Biochemist: The target is Immunity protein 40 domain-containing protein, from Euryarchaeota: MNRKYGFPSYFPEILLEKAVDLKEIGIYNYAWKSDESIATVEFLANNGFIILGGDVFSLNNEVIESTGDSWYFESENIREKATIDESKEQAVSYIEKYAKKNTDEEYIYSIVFEASK

The starting minibinder is: MRFDNDVPVILEKQDNGKYKATIYDEDEPEPLIGEANARIGDERVYMHVEYDGFSFNLYVPRENVIIYQ

Folding the sequences together gives this model.
């Protein structure tokens, strides 16, 4: 599988295989169901990426639609390690909370990230 | 509506410290105009945009973005 959209070449194949490519709705990113999106956030953070934010989409009967819901990370102080961990924790918390409140719909989550430094 | 990494964007700094974001999608007849928090880097610009009760993230090449202070 070809890794696109700025994902590192070492990004796990098993996660990439479960990705939904948002290209069909004009978005150049991947999205995952809640558990896999959390795994993606954790992998990226553990490999030195700040989790800047993410977007929520619904997936019903193979139709992808934007929910208009998103999160973004704010930080007053920048320390490389502490900032990455905070961005990870905020992303995981958001995804867990969102998935819990809407259990009869399938949601997928895209992640925006960048290398720290 | 499309939110991709290749869209041209105009950011205009506002009095409240945020930006007015004008986002051009070639498949739409008019640009999207929203309010954004932005992180301007040398190679890419990150923004979180609020528009008509919706919000979304963009992470676009710096050369796609015109910034007015």

Structural biologist: All structures and binding effects here are computed estimates, and none has been tested experimentally.

Biochemist: What does the binder mutation Y46E do?

Structural biologist: It is predicted to be severely damaging, so the starting design remains the reference. Y46, on binder strand 4, rests against target L52 and V112 and hydrogen-bonds to the L52 backbone. With glutamate, no reliable complex emerges, probably because a charged group suits this hydrophobic patch poorly.

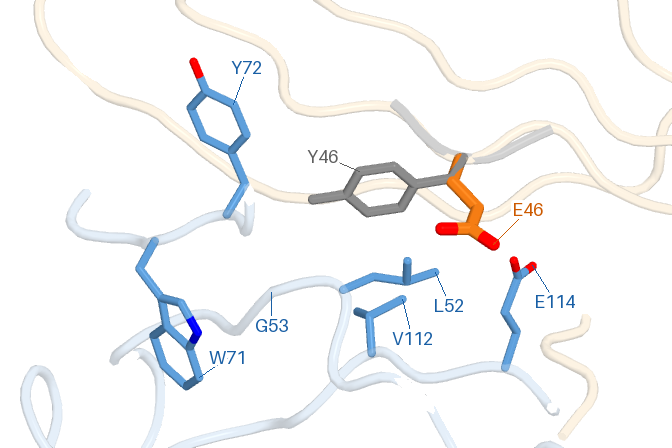
Y46E overlaid on the earlier pose near target L52 and V112, with the old side chain gray, the new one orange and target residues blue. Here and below, any dashes link polar atoms that lie close in one sampled model; the text goes by what most predictions agree on, which may be fewer bonds.

Biochemist: What about N5Y+F54M+N64D?

Structural biologist: Predicted affinity increases, and this becomes the reference. Loop residue 5 only grazes target Y28 before and after, methionine on strand 5 sits against target G68 as phenylalanine does, and loop residue 64 makes no lasting contact. These contacts neither explain the gain nor single out a mutation.

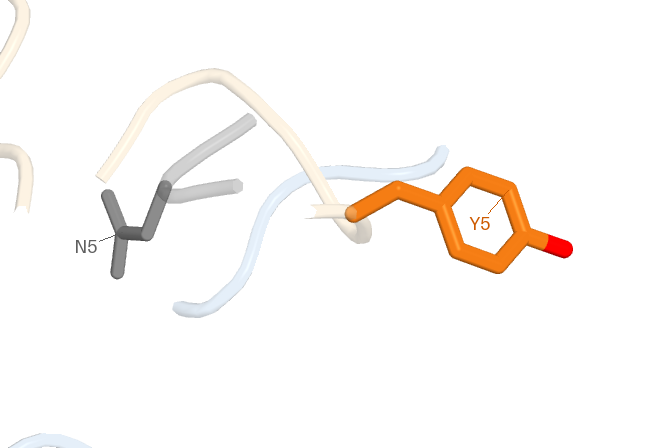
N5Y, with the old binder overlaid on the new pose and no target residue near enough to draw.

Biochemist: How does N57L fare?

Structural biologist: It falls far behind in the prediction. N57, on strand 5, lies against target G53 and V112 and hydrogen-bonds to D55 and the backbones of G54 and W71. Leucine gives no dependable pose. It is similar in size but lacks the amide, so it would probably leave buried polar groups unpaired.

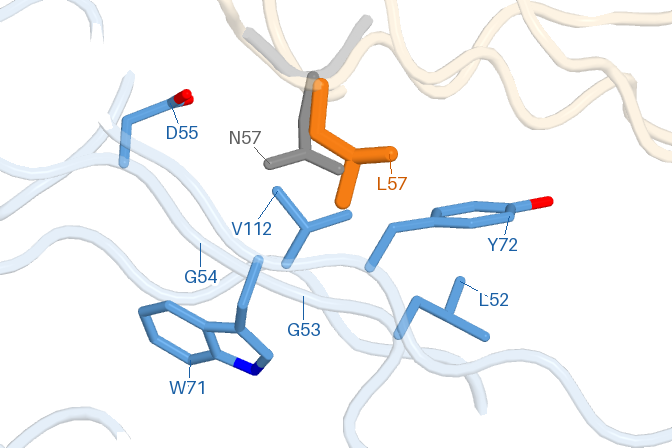
N57L beside target G54, D55 and W71.

Biochemist: And Y5F in the binder's loop?

Structural biologist: It is predicted to be tolerated, with no real gain, so tyrosine stays. Phenylalanine settles against target G26 and Y28, where tyrosine merely brushes Y28. The hydroxyl seems to matter little.

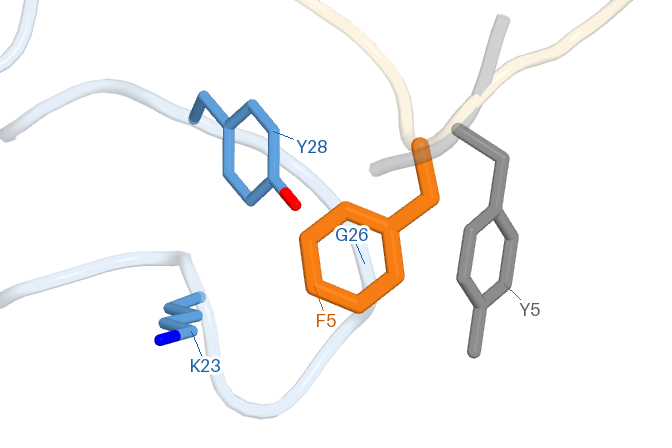
Y5F near target G26 and Y28.

Biochemist: What happens with R2Q+F3A+Y46L?

Structural biologist: The combination is predicted to impair binding. Unlike R2, which has no stable partner, Q2 lies against target F113 and hydrogen-bonds to the I111 and F113 backbones. A3 keeps only a glancing contact with target Y28. L46 retains target L52 and gains Y72, but loses V112 and the hydrogen bond, while binder N57 loses target G53. Removing the ring at 46 may outweigh the new bonds, though the mutations aren't separated.

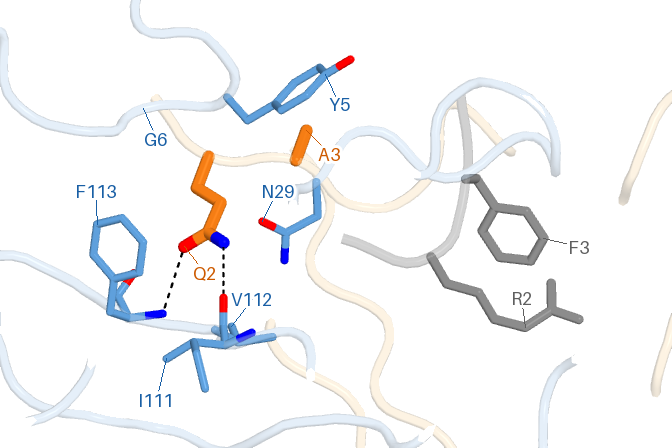
R2Q and F3A near target I111 and F113, with the old binder overlaid on the new pose.

Biochemist: What does Y5I+R39M+S55Q give?

Structural biologist: Predicted affinity decreases sharply, and no convincing pose remains. In the reference, binder Y5 skims target Y28, R39 on strand 3 contacts target I78 and forms a salt bridge with E114, and S55 on strand 5 hydrogen-bonds to target S70 and the G68 backbone. Methionine removes the charge, and glutamine may crowd the serine's site, but the cause is unresolved.

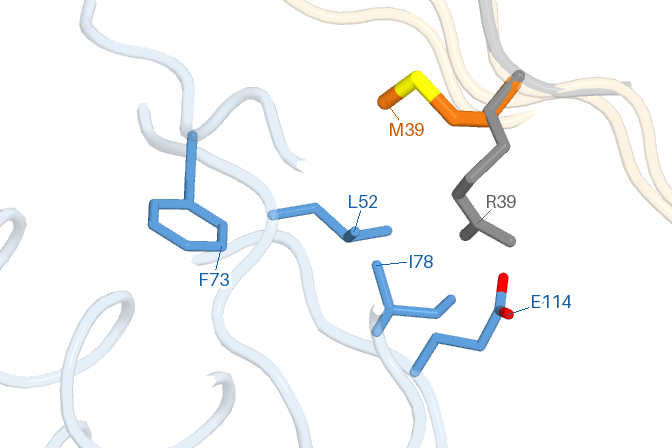
R39M overlaid on the earlier pose near target I78 and E114.

Biochemist: And Y46G+N57L?

Structural biologist: The pair is predicted to be very damaging, with no trustworthy complex. Glycine removes the ring covering target L52 and V112, and leucine removes the amide. N57L does comparable harm alone, so this says little about glycine.

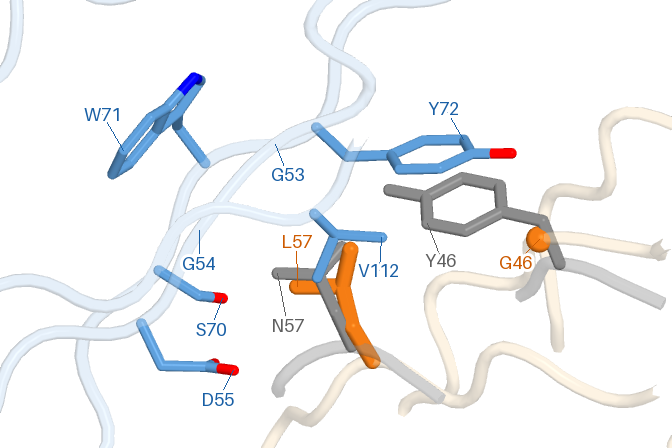
N57L and Y46G near target G54, W71 and V112.

Biochemist: How about R39M+Y46K+H48F?

Structural biologist: It comes out far behind in the prediction, without a credible pose. It gives up the salt bridge to target E114, puts a charge at the L52 patch, and removes the hydrogen bond to target S70 from H48, a strand 4 residue resting on target Y72. Any of these could contribute.

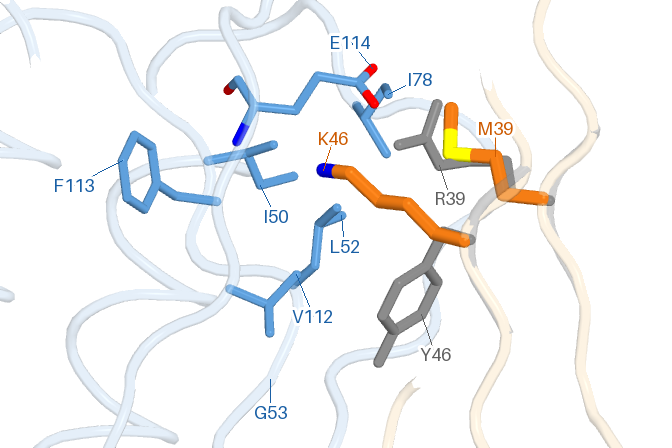
Y46K and R39M overlaid on the earlier pose near target L52, V112 and E114.

Biochemist: What does F56Y do?

Structural biologist: Predicted affinity decreases. F56, on strand 5, only brushes target D55 and S70. Tyrosine adds faint contacts with target S66 and G68, and binder N57 gains packing against D55. The hydroxyl finds no hydrogen bond on the target, but the contacts don't account for the decline.

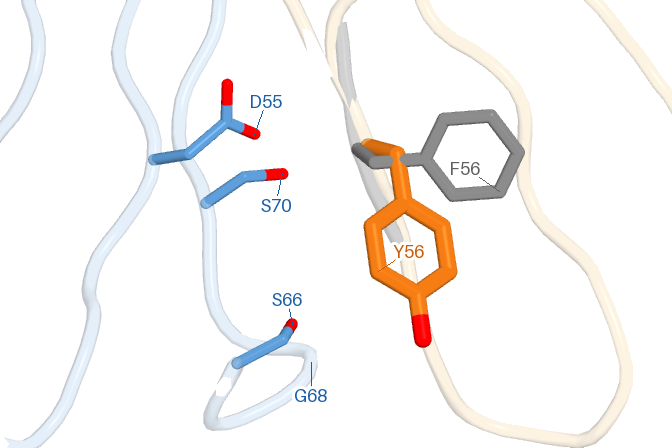
F56Y near target D55, S66, G68 and S70.

Biochemist: And F3I?

Structural biologist: It is predicted to be neutral and isn't kept. This loop residue goes from grazing target I27 and Y28 to grazing target Y5 and Y28, while binder R39 loses target I78. Such light contact apparently needs no ring.

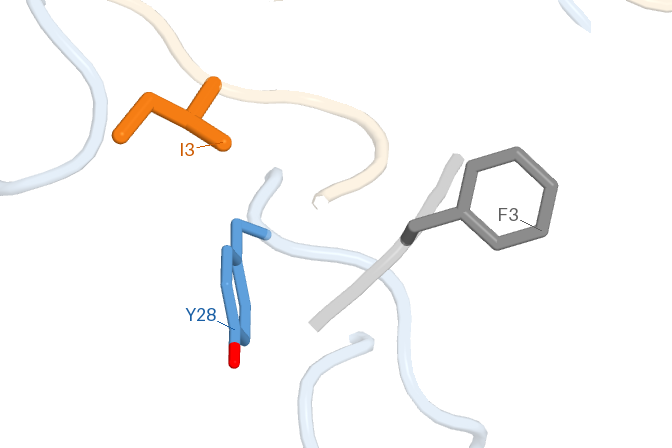
F3I near target Y28, with the old binder overlaid on the new pose.

Biochemist: What comes of D4S+N57S?

Structural biologist: It is predicted to impair binding greatly. Loop residue 4 stays loosely beside target G26 and Y28. S57 still hydrogen-bonds to target D55, but loses the bonds to G54 and W71 and the packing on G53 and V112. Binder Y46 gains target Y72. Serine is probably too short for position 57, although D4S may contribute.

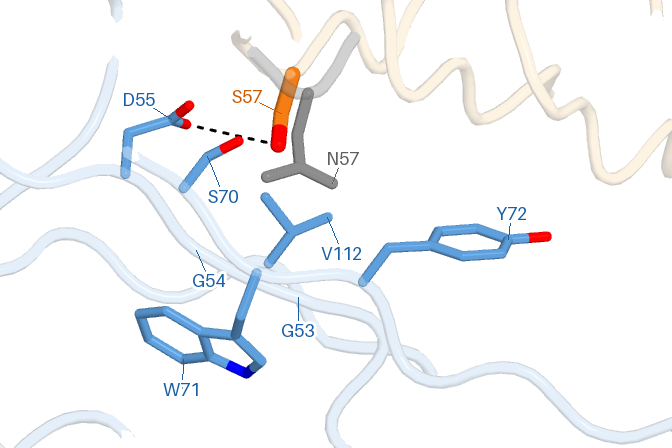
N57S beside target G54, D55 and W71.

Biochemist: What about R2E+Y46F?

Structural biologist: It is predicted to be advantageous and becomes the reference. E2 lightly touches target Y5 and Y28. F46 gives up the hydrogen bond but adds target Y72 to L52 and V112. Binder Y59 gains target L52, while R39 and N57 lose I78 and G53, respectively. A snugger hydrophobic cluster is plausible, but neither mutation is isolated.

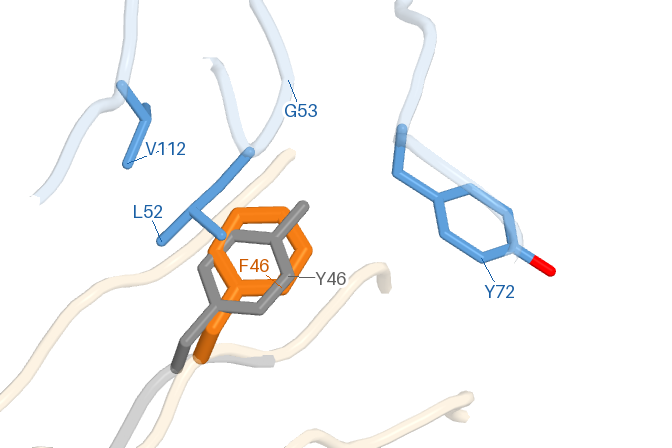
Y46F among target L52, Y72 and V112.

Biochemist: And F46L from there?

Structural biologist: Predicted affinity decreases steeply, and the pose becomes unreliable. F46 spans target L52, Y72 and V112. Leucine is hydrophobic too, so the ring's breadth and flatness probably matter, consistent with the earlier trial containing L46.

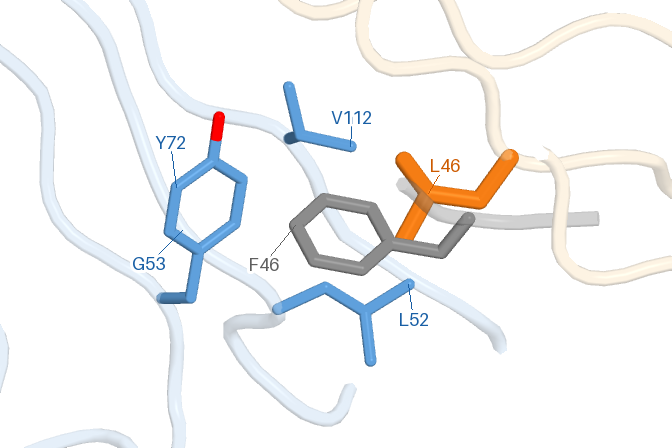
F46L among target L52, Y72 and V112.

Biochemist: How does S55T+Y59N do?

Structural biologist: It lands well behind in the prediction, a large loss. T55 preserves the hydrogen bonds to target G68 and S70 and adds another to S70. Y59, on strand 5, covers target L52, V112 and E114 and hydrogen-bonds to E114, whereas asparagine scarcely reaches V112. Binder R39 also trades target L52 for I78. Losing the tyrosine is the likelier cause, though it isn't tested alone.

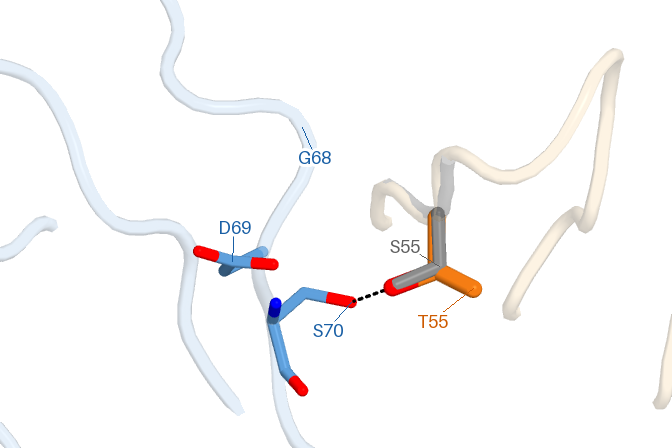
S55T beside target G68, D69 and S70.

Biochemist: What does D4N do?

Structural biologist: It is predicted to improve binding greatly, making it the new reference. D4 only skims target Y28, while N4 forms a backbone-to-backbone hydrogen bond with it. Binder M1 now pairs with the target F113 backbone, E2 rests on target G6, and F3 on Y28. Since the new bonds use backbone atoms, removing the charge may help by letting the whole loop settle.

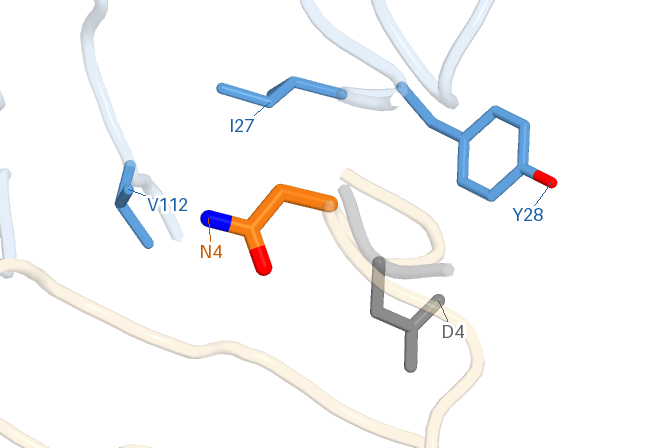
D4N near target I27 and Y28.

Biochemist: And R39Y+S55A?

Structural biologist: It is predicted to be tolerated, without advantage, so the reference stands. Y39 exchanges target L52 and the E114 salt bridge for packing on I78 and hydrogen bonds to the F73 and S75 backbones. A55 lacks the hydroxyl but bonds to target G68 and S70 through its backbone. Neither original side chain seems indispensable, though gains and losses may cancel.

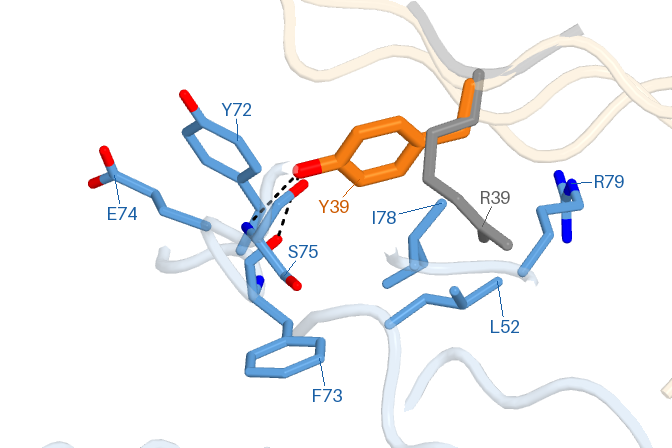
R39Y near target F73, S75 and I78.

Biochemist: Which design is best overall?

Structural biologist: The one carrying R2E+D4N+N5Y+Y46F+F54M+N64D, which has a confidently modeled interface and is predicted to bind far better than the start: MEFNYDVPVILEKQDNGKYKATIYDEDEPEPLIGEANARIGDERVFMHVEYDGMSFNLYVPREDVIIYQ

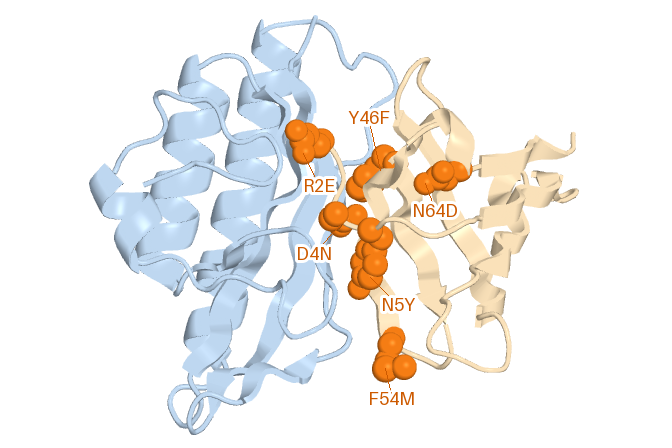
The final complex, with the target pale blue, the binder pale orange and side chains differing from the start as orange spheres.

Biochemist: So what does this target want from a binder?

Structural biologist: The predictions favor an aromatic ring at binder position 46, with phenylalanine spanning target L52, Y72 and V112, and asparagine at 57 to bond with the target's G54 and W71 backbones. Tyrosine at 59 appears valuable beside target V112 and E114. Binder N37 and H48 rest on target Y72, though neither is varied alone.

Position 55 seems to need a small residue that preserves backbone pairing with target G68, while 39 can be arginine or, alongside A55, tyrosine. In the N-terminal loop, asparagine at 4 is favored over aspartate, while 3 and 5 allow some variation.

The predictions argue against glutamate or leucine at 46, leucine at 57 and tyrosine at 56, and less directly against shortening the side chains at 57 and 59.